The target is a YCII-related domain-containing protein from Nocardioides, and the binder is a nanobody. Residues are numbered sequentially along each chain shown.

Target: MNFLLLLGGPDHHDRWDALSKDERDQAHADFIAFEKALVERGTRLAGDAVGRPETARTIHTDGTVTEGPFAESVEQLGGFILIDVPTIDDATELADLLPKRFATEIRPCLEVKLS

Starting nanobody: QVQLVESGGGLVQAGGSLRLSCAVSGRTDAIAAVGWFRQAPGKEREFVAGIKTKDGSSYVADSAKGRFTISRDNAKNSVYLQMDSLKPEDTALYYCAAQLPNFGGDIALESDYAYWGQGTQVTVSS

This is the structural model for those sequences.
């Protein structure tokens, strides 16, 4: 099954930029641990870090375009990882390896066929 | 589940050439980059060269620029380090290593590599 992991938190980009060297090294180690565990249990399909909220544009349902994300949130999106693992419990165990400074949302994909 | 095995090391005269090979096996579909590092006795391990899996972009450390070339053969799941104009200071244990995808990853940063080979010795005599 495919799961979307959404990584973020309050003031995500400011908090990330403020990390000490030791904190940044630990975050890199946690990402490596996550990726190593994922290689053994499933497949990484996609992932990227995303820009600050003010770099976003939103096309609203009336067709107007505004700067910023479409939802107000205390939690800011910092990145995503799309994974293929057997169950949501597997996805949750893997996500627990990610840096503890992130909030991580684990969302099952509907796997809609587009072609 | 990723394994790397180096070969091609040995003794060579200064000014000579060697070609190192890194055979990659297991989950080769998961690898974002392969890099070569080296460690001389009593020194820290340092980046030599790396190649990204997706687009084949290569990166060579300043100390090896113009003398070393990194390449890959996708059919053999192998990465090669061609070392020309060798100097005694190139004497080291040479490791290949593999990166998994990592956001903002640095091909030269040792801590971004998840899997490591056992190393192959290169000795350059004068």
């Amino acid at each position: 099954m495919n799961f979307l992991l959404l990584l973020g938190g309050p003031d995500h980009h400011d908090r990330w930029d403020a990390l000490s060297k030791d904190e940044r090294d630990q975050a890199h180690a946690d990402f490596i641990a996550f990726e190593k565990a994922l290689v053994e249990r499933g497949t990484r399909l996609a992932g990227d870090a995303v820009g600050r909220p003010e770099t976003a544009r939103t096309i609203h349902t009336d067709g107007t375009v505004t700067e910023g994300p479409f939802a107000e949130s205390v939690e800011q999106l910092g990145g995503f990882i799309l994974i293929d693992v057997p169950t949501i419990d597997d996805a949750t165990e893997l996500a627990d390896l990610l840096p503890k400074r992130f909030a991580t949302e684990i969302r099952p994909c509907l796997e809609v066929k587009l072609s | 589940q990723v394994q790397l095995v180096e070969s091609g090391g040995g003794l060579v005269q200064a000014g000579g050439s060697l070609r190192l090979s890194c055979a990659v096996s297991g989950r080769t579909d998961a690898i974002a980059a392969v890099g070569w590092f080296r460690q001389a006795p009593g020194k820290e391990r340092e980046f030599v060269a790396g190649i990204k899996t997706k687009d084949g972009s290569s990166y060579v450390a300043d100390s090896a620029k113009g003398r070393f070339t990194i390449s890959r053969d996708n059919a053999k799941n192998s990465v090669y380090l061609q070392m020309d104009s060798l100097k005694p200071e190139d004497t080291a244990l040479y490791y290949c290593a593999a990166q998994l995808p990592n956001f903002g990853g640095d091909i030269a940063l040792e801590s971004d590599y998840a899997y490591w080979g056992q190393g192959t010795q290169v000795t350059v005599s004068s």

The structures and the binding outcomes here are all computed, not measured, so read every effect on binding as a prediction.

## Mutant 1: A114D

A114 sits late in CDR3, the nanobody's longest binding loop. In the parent, which is the starting design, its small methyl side chain packs against K36 on one of the target's helices. The edit replaces it with aspartate, which is larger and negatively charged.

The mutant shows a large predicted loss, and the parent stays in place. The model doesn't settle on a reliable position for D114, so its new contacts can't be described. An acid beside a lysine looks attractive on paper, so charge alone doesn't explain the result. Perhaps this spot suits a small, nonpolar side chain better than a bulkier charged one.

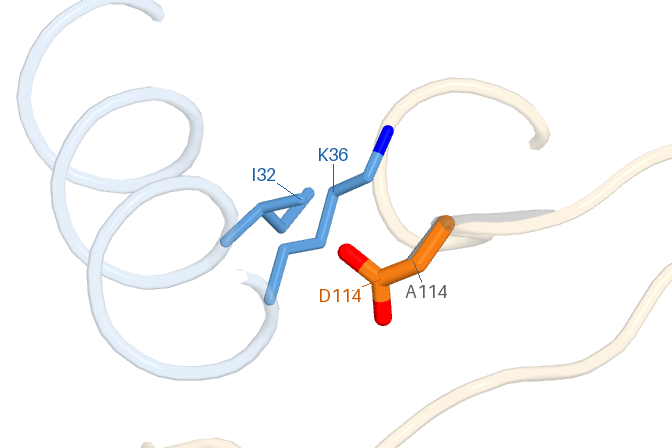
A114D in close-up, with the old side chain in gray, the new one in orange and the target's I32 and K36 in blue. Throughout, dashed lines are the polar contacts of just the one model drawn; the text counts only contacts that most of the models share.

## Mutant 2: F103S

F103 is in the middle of CDR3. In the parent its ring packs on five target residues: F31 on a helix, and G47, D48, A49 and I81 on strands. The edit puts serine here, which is small and polar.

The mutant is predicted to bind worse than the parent, which is kept. No dependable placement emerges for S103. The likely reason is size and polarity: serine is too small to cover the surface that the phenylalanine ring covers, and its hydroxyl is a poor match for neighbors such as F31 and I81.

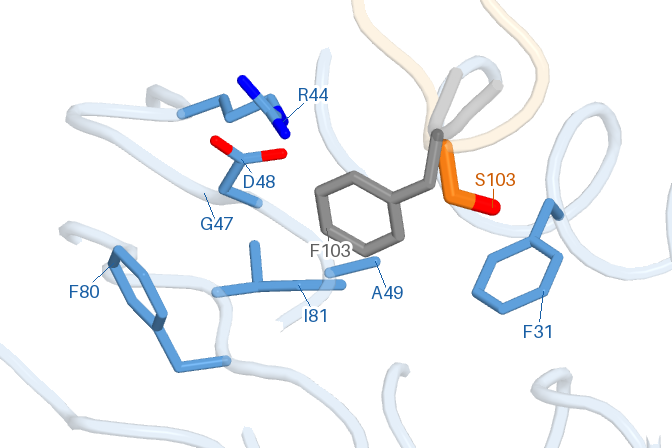
F103S in close-up, with the target's F31, R44, G47, D48, A49, F80 and I81.

## Mutant 3: P101K

P101 lies two positions before F103 in CDR3. In the parent it packs on the target's R44, a strand residue with a long, positively charged side chain. The edit swaps the compact, uncharged proline for lysine, which is long, flexible and positive.

The mutant is expected to be a weaker binder, so the parent carries on unchanged. The modelled position of K101 is too uncertain to assign contacts. A plausible cause is charge: lysine brings a second positive group close to R44, and like charges repel.

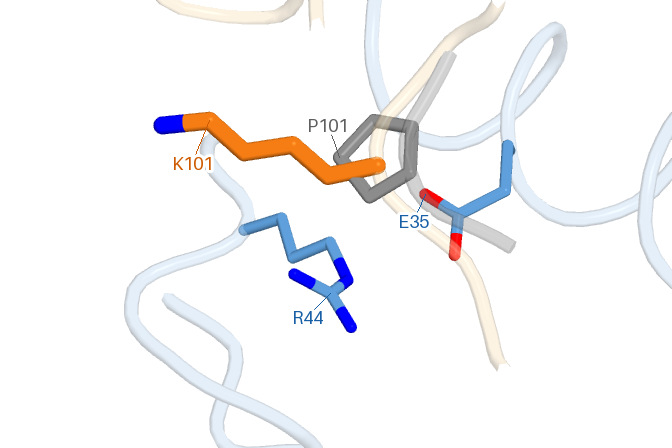
P101K in close-up, with the target's E35 and R44.

## Mutant 4: F103L

This edit returns to F103, whose ring packs on the target's F31, G47, D48, A49 and I81. Leucine is hydrophobic, as phenylalanine is, but it is smaller and has no aromatic ring.

A large predicted loss follows, and the parent is retained. L103 has no trustworthy placement in the model. The result suggests that being greasy isn't enough here, and that the size and flat face of the ring matter too. Why leucine should fare worse than serine did at the same position isn't something the contacts explain.

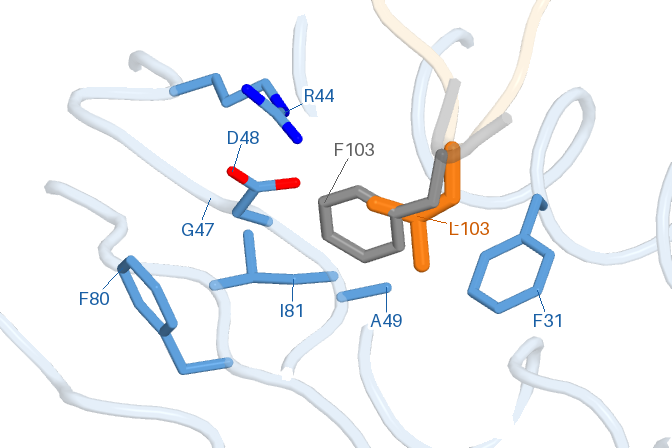
F103L in close-up, with the target's F31, R44, G47, D48, A49, F80 and I81.

## Mutant 5: L100G and G104D

Two CDR3 edits come together here. In the parent, L100 packs on E35, K36 and V39, which lie along one target helix. G104 has no steady contact with the target. The first edit removes a hydrophobic side chain altogether, and the second adds a negative charge where there was no side chain.

The pair is predicted to bind far worse, and the parent remains. Neither new residue is placed with confidence. Glycine can't replace leucine's packing on the helix, which probably contributes, but the aspartate may also do harm. The two effects can't be separated.

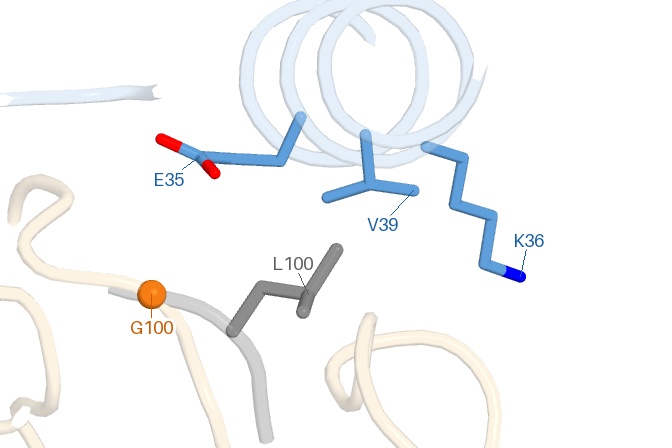
L100G in close-up, with the target's E35, K36 and V39.

## Mutant 6: P101R

P101 is edited again, this time to arginine. The parent's proline packs on the target's R44, so the edit sets one arginine near another.

The predicted loss is large, and the parent holds its place. R101 can't be positioned reliably. As with lysine at this position, the simplest explanation is repulsion between two positive side chains. The contacts don't show why arginine is predicted to cost more than lysine.

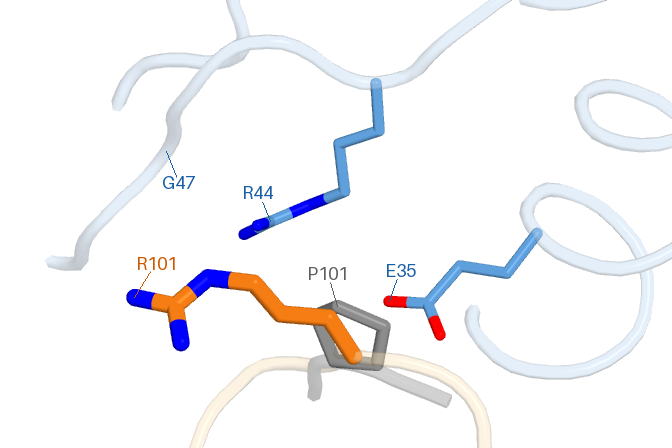
P101R in close-up, with the target's E35, R44 and G47.

## Mutant 7: F103I and Y115T

F103 packs on the target's F31, G47, D48, A49 and I81, while Y115, near the end of CDR3, packs on K36. Isoleucine keeps position 103 hydrophobic but takes away the ring. Threonine at 115 is much smaller than tyrosine and also lacks a ring.

The double mutant is expected to be a much weaker binder, so the parent is kept. The model gives no firm position for either new side chain. Both edits trade an aromatic residue for a smaller one, and lost packing surface is a reasonable guess at the cause, though the share due to each edit is unknown.

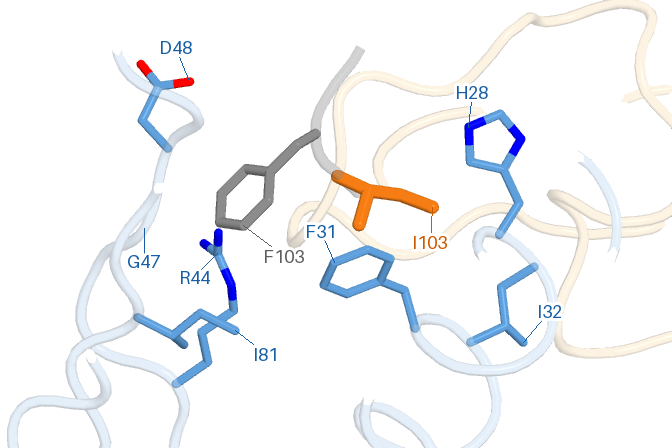
F103I in close-up, with the target's H28, F31, I32, R44, G47, D48 and I81.

## Mutant 8: L100W

L100 packs on the target's E35, K36 and V39. The edit exchanges leucine for tryptophan, the largest side chain, which offers more surface but also needs more room.

The outcome is a large predicted loss, and the parent stands. W100 has no well-defined pose. The likely problem is bulk: a space that suits leucine may not accept a double ring without disturbing its neighbors.

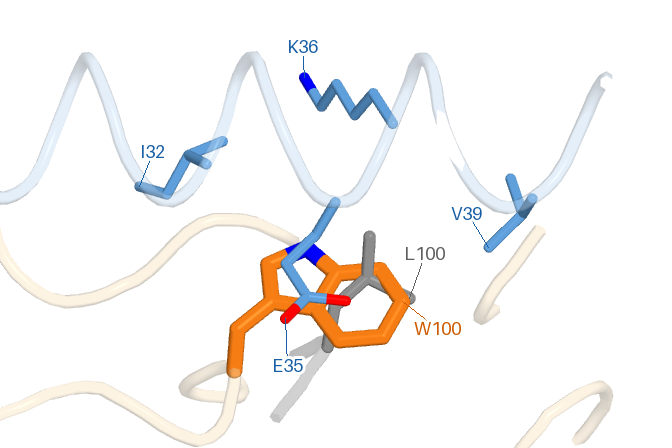
L100W in close-up, with the target's I32, E35, K36 and V39.

## Mutant 9: N102D

N102 sits between P101 and F103 in CDR3. In the parent it makes only light contact with H28, F31 and I32 on a target helix. The edit keeps almost the same size and shape but turns a neutral amide into a negatively charged acid.

The mutant is predicted to bind far worse, and the parent remains the reference. D102 isn't confidently placed. Since size hardly changes, charge is the natural suspect: a charged group is poorly suited to a place beside nonpolar residues such as F31 and I32.

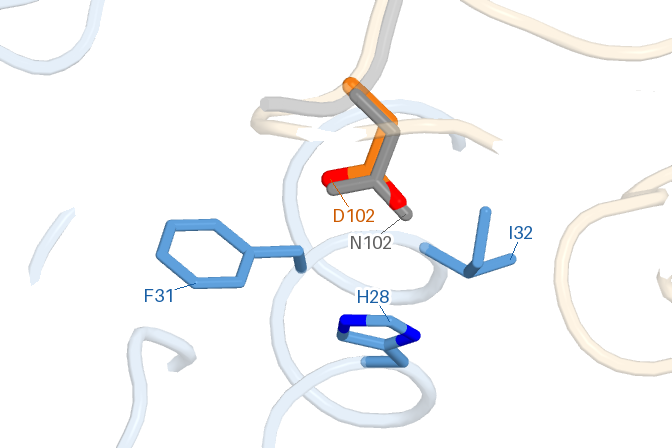
N102D in close-up, with the target's H28, F31 and I32.

## Mutant 10: G104F and Y113I

Neither G104 nor Y113, both in CDR3, has a steady contact with the target in the parent. One edit gives position 104 a large aromatic side chain. The other replaces the tyrosine at 113 with isoleucine, which is smaller and fully nonpolar.

The double mutant shows a predicted gain and becomes the new parent. F104 now packs on the target's W16, H28 and F31, while I113 only grazes I32. Elsewhere, the backbone of Q1, at the start of the nanobody, gains an H-bond to E40. The new aromatic packing probably helps, but with two edits the credit stays shared.

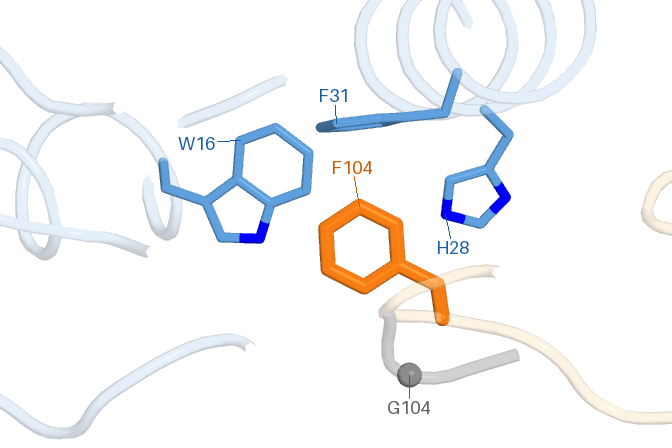
G104F in close-up, with the target's W16, H28 and F31.

## Mutant 11: A30L and F104Y

A30, in CDR1, lightly touches the target's V39. F104 packs on W16, H28 and F31. Leucine enlarges the nonpolar side chain at 30, and tyrosine adds a hydroxyl to the ring at 104.

Despite two modest-looking edits, the predicted loss is large, and the parent is unchanged. L30 does pack on V39. Y104 forms an H-bond to H12 and packs on W16 and A49, but no longer on H28 or F31. N102 now packs on F31, and S111 packs on and H-bonds to D25. Against these gains, Q1 loses its bond to E40, and R27 loses both its packing on V39 and its H-bond to the backbone of G42. The losses around R27 and Q1 may outweigh the new contacts, but which edit causes them is unclear.

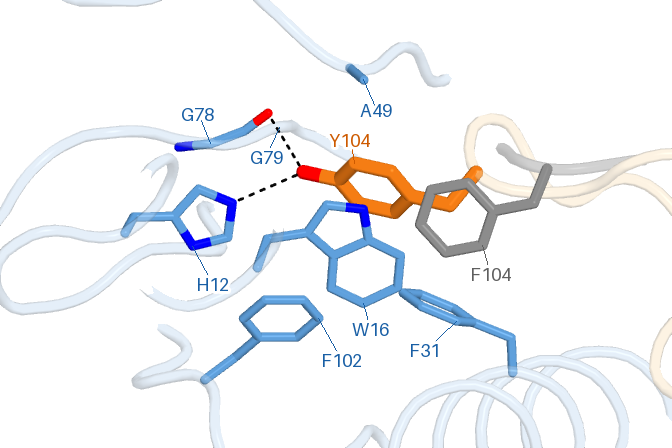
F104Y in close-up, with the target's H12, W16, F31, A49, G78, G79 and F102.

## Mutant 12: R27K

R27 is in CDR1. In the parent its side chain H-bonds to the target backbone at V39 and G42, and it also packs on V39. Lysine keeps the positive charge but has fewer groups able to form H-bonds.

The mutant is predicted to bind worse, so the parent is retained. K27 keeps the packing on V39 and the H-bond to its backbone, but the bond to G42 is gone. That missing bond is the likely reason, and it suggests that positive charge alone doesn't replace arginine here.

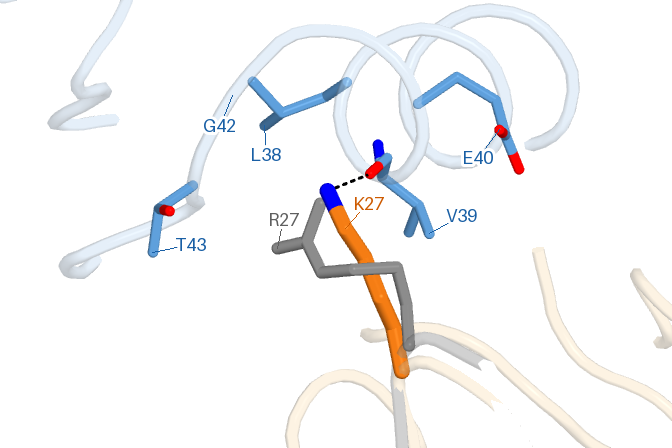
R27K in close-up, with the target's L38, V39, E40, G42 and T43.

## Mutant 13: L100F and F103V

L100 packs on the target's E35, K36 and V39, and F103 on F31, G47, D48, A49 and I81. The edits put an aromatic ring at 100 and take one away at 103, where valine is hydrophobic but small.

The double mutant comes out with a large predicted loss, and the parent is kept. F100 still packs on E35 and K36 but not on V39. V103 reaches only D48 and A49, and A114 no longer packs on K36. Reduced nonpolar contact fits the result, though the two edits can't be weighed separately.

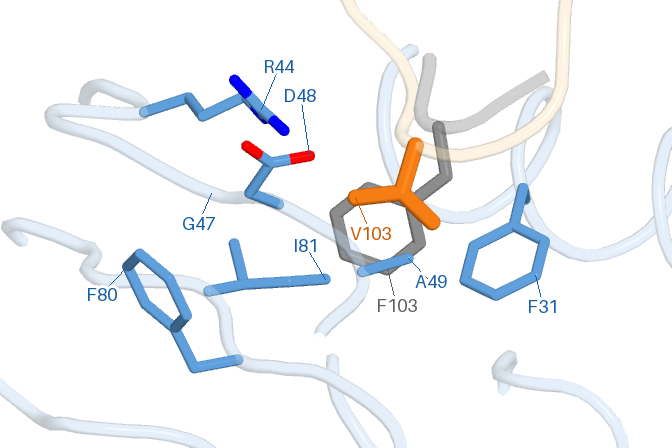
F103V in close-up, with the target's F31, R44, G47, D48, A49, F80 and I81.

## Mutant 14: Y115H

Y115 packs on the target's K36. Histidine keeps an aromatic ring, but a smaller and more polar one that can carry a positive charge.

The mutant is expected to be a far weaker binder, and the parent carries forward. H115 has no settled position in the model. A smaller ring offers K36 less surface, and any positive charge on it would be unwelcome beside a lysine.

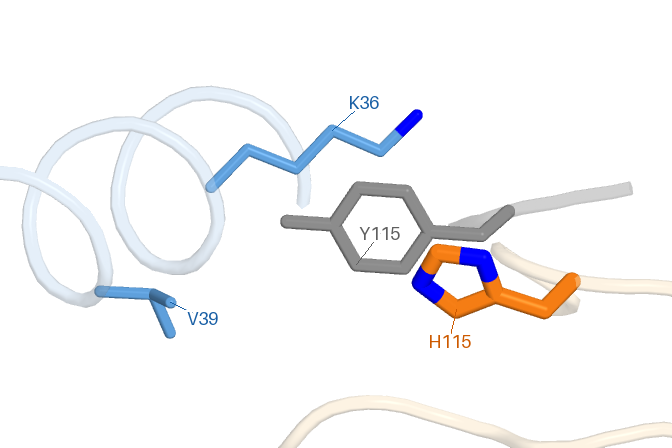
Y115H in close-up, with the target's K36 and V39.

## Mutant 15: R27M and Y115W

R27 H-bonds to the target backbone at V39 and G42 and packs on V39, while Y115 packs on K36. Methionine is long like arginine but uncharged and unable to donate H-bonds. Tryptophan keeps position 115 aromatic and makes it larger.

The pair is predicted to bind far worse, leaving the parent as it was. Neither new side chain can be located with confidence. Methionine can't restore arginine's H-bonds, a probable part of the cost, but the effect of tryptophan at 115 remains unknown.

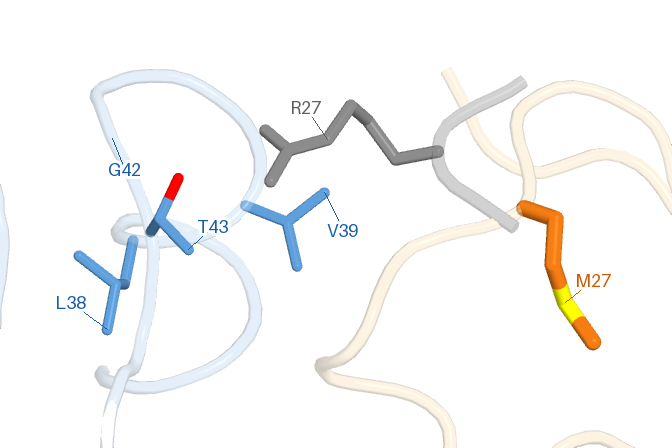
R27M in close-up, with the target's L38, V39, G42 and T43.

## Mutant 16: F104W and S111R

In the parent, F104 packs on the target's W16, H28 and F31, and S111, later in CDR3, only brushes I32. The edits enlarge the aromatic side chain at 104 and replace a small polar residue at 111 with a long, positively charged one.

This double mutant is predicted to bind better and becomes the parent. W104 packs on H28 and F31, without the earlier contact to W16. R111 forms a salt bridge with D25, and it also H-bonds to and packs on H28. The pairing of opposite charges at D25 is a likely contributor, but the two edits aren't tested apart.

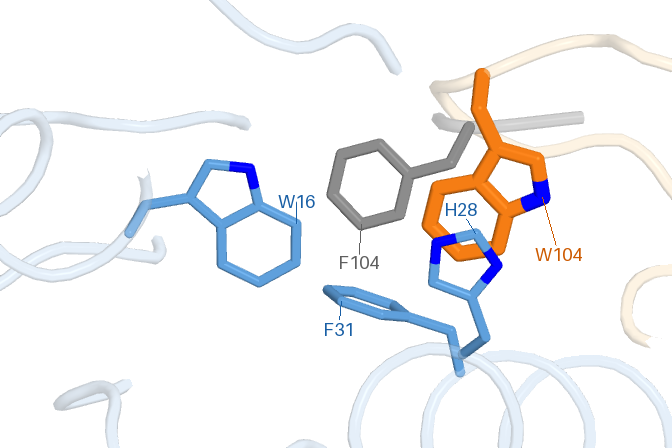
F104W in close-up, with the target's W16, H28 and F31.

## Mutant 17: N102I

In the current parent, N102 has no steady contact with the target, although H28, F31 and I32 are close by. The edit replaces its polar amide with a branched, nonpolar side chain.

The result is a predicted gain, and the mutant is carried forward. I102 packs on H28, F31 and I32. Nearby, F103 gains packing on G79, and W104 gains A49 while losing F31. As this is a single edit, the gain belongs to it. A nonpolar side chain probably suits F31 and I32 better than an amide does.

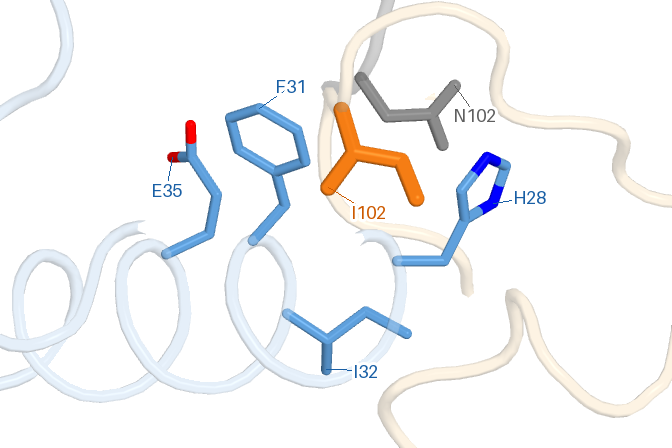
N102I in close-up, with the target's H28, F31, I32 and E35.

## The final design

The best design overall is this last mutant. It differs from the start by N102I, G104W, S111R and Y113I, and it has a large predicted gain over it.

Final nanobody: QVQLVESGGGLVQAGGSLRLSCAVSGRTDAIAAVGWFRQAPGKEREFVAGIKTKDGSSYVADSAKGRFTISRDNAKNSVYLQMDSLKPEDTALYYCAAQLPIFWGDIALERDIAYWGQGTQVTVSS

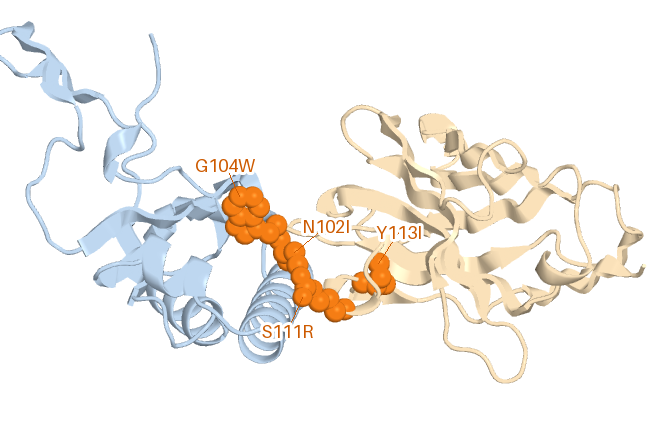
The whole final complex, with the target in pale blue, the binder in pale orange and the side chains that differ from the start as orange spheres.

## What this target wants from a binder

The predictions favor a CDR3 that lays nonpolar and aromatic side chains across the target's helix and neighboring strands, with a few polar contacts at the edges.

Position 103 is the clearest case. It favors phenylalanine, which reaches F31, D48, A49, G79 and I81 in the final model. Serine and leucine are each predicted to be worse, and isoleucine and valine also appear only in losing pairs. Position 102 favors a nonpolar residue: isoleucine is a predicted gain beside H28, F31 and I32, while aspartate is a large predicted loss. Position 100 favors leucine against E35, K36 and V39. Tryptophan alone is predicted to be much worse, and glycine and phenylalanine are found only in losing pairs.

Position 104 seems to suit a large aromatic residue near W16 and A49. Phenylalanine and tryptophan each arrive in winning pairs and tyrosine in a losing one, so this lesson is less certain. The same caution applies to arginine at 111, whose salt bridge with D25 makes good chemical sense, and to isoleucine at 113, which has little contact to explain any benefit.

At the edges, position 27 favors arginine, which H-bonds to the backbone of V39 and G42, and even lysine is predicted to be weaker. Around K36, the predictions favor keeping alanine at 114 and tyrosine at 115. Proline at 101 suits R44.

What to avoid follows from this: positive charge at 101 beside R44, negative charge at 102 or 114, and smaller side chains in place of the phenylalanine at 103.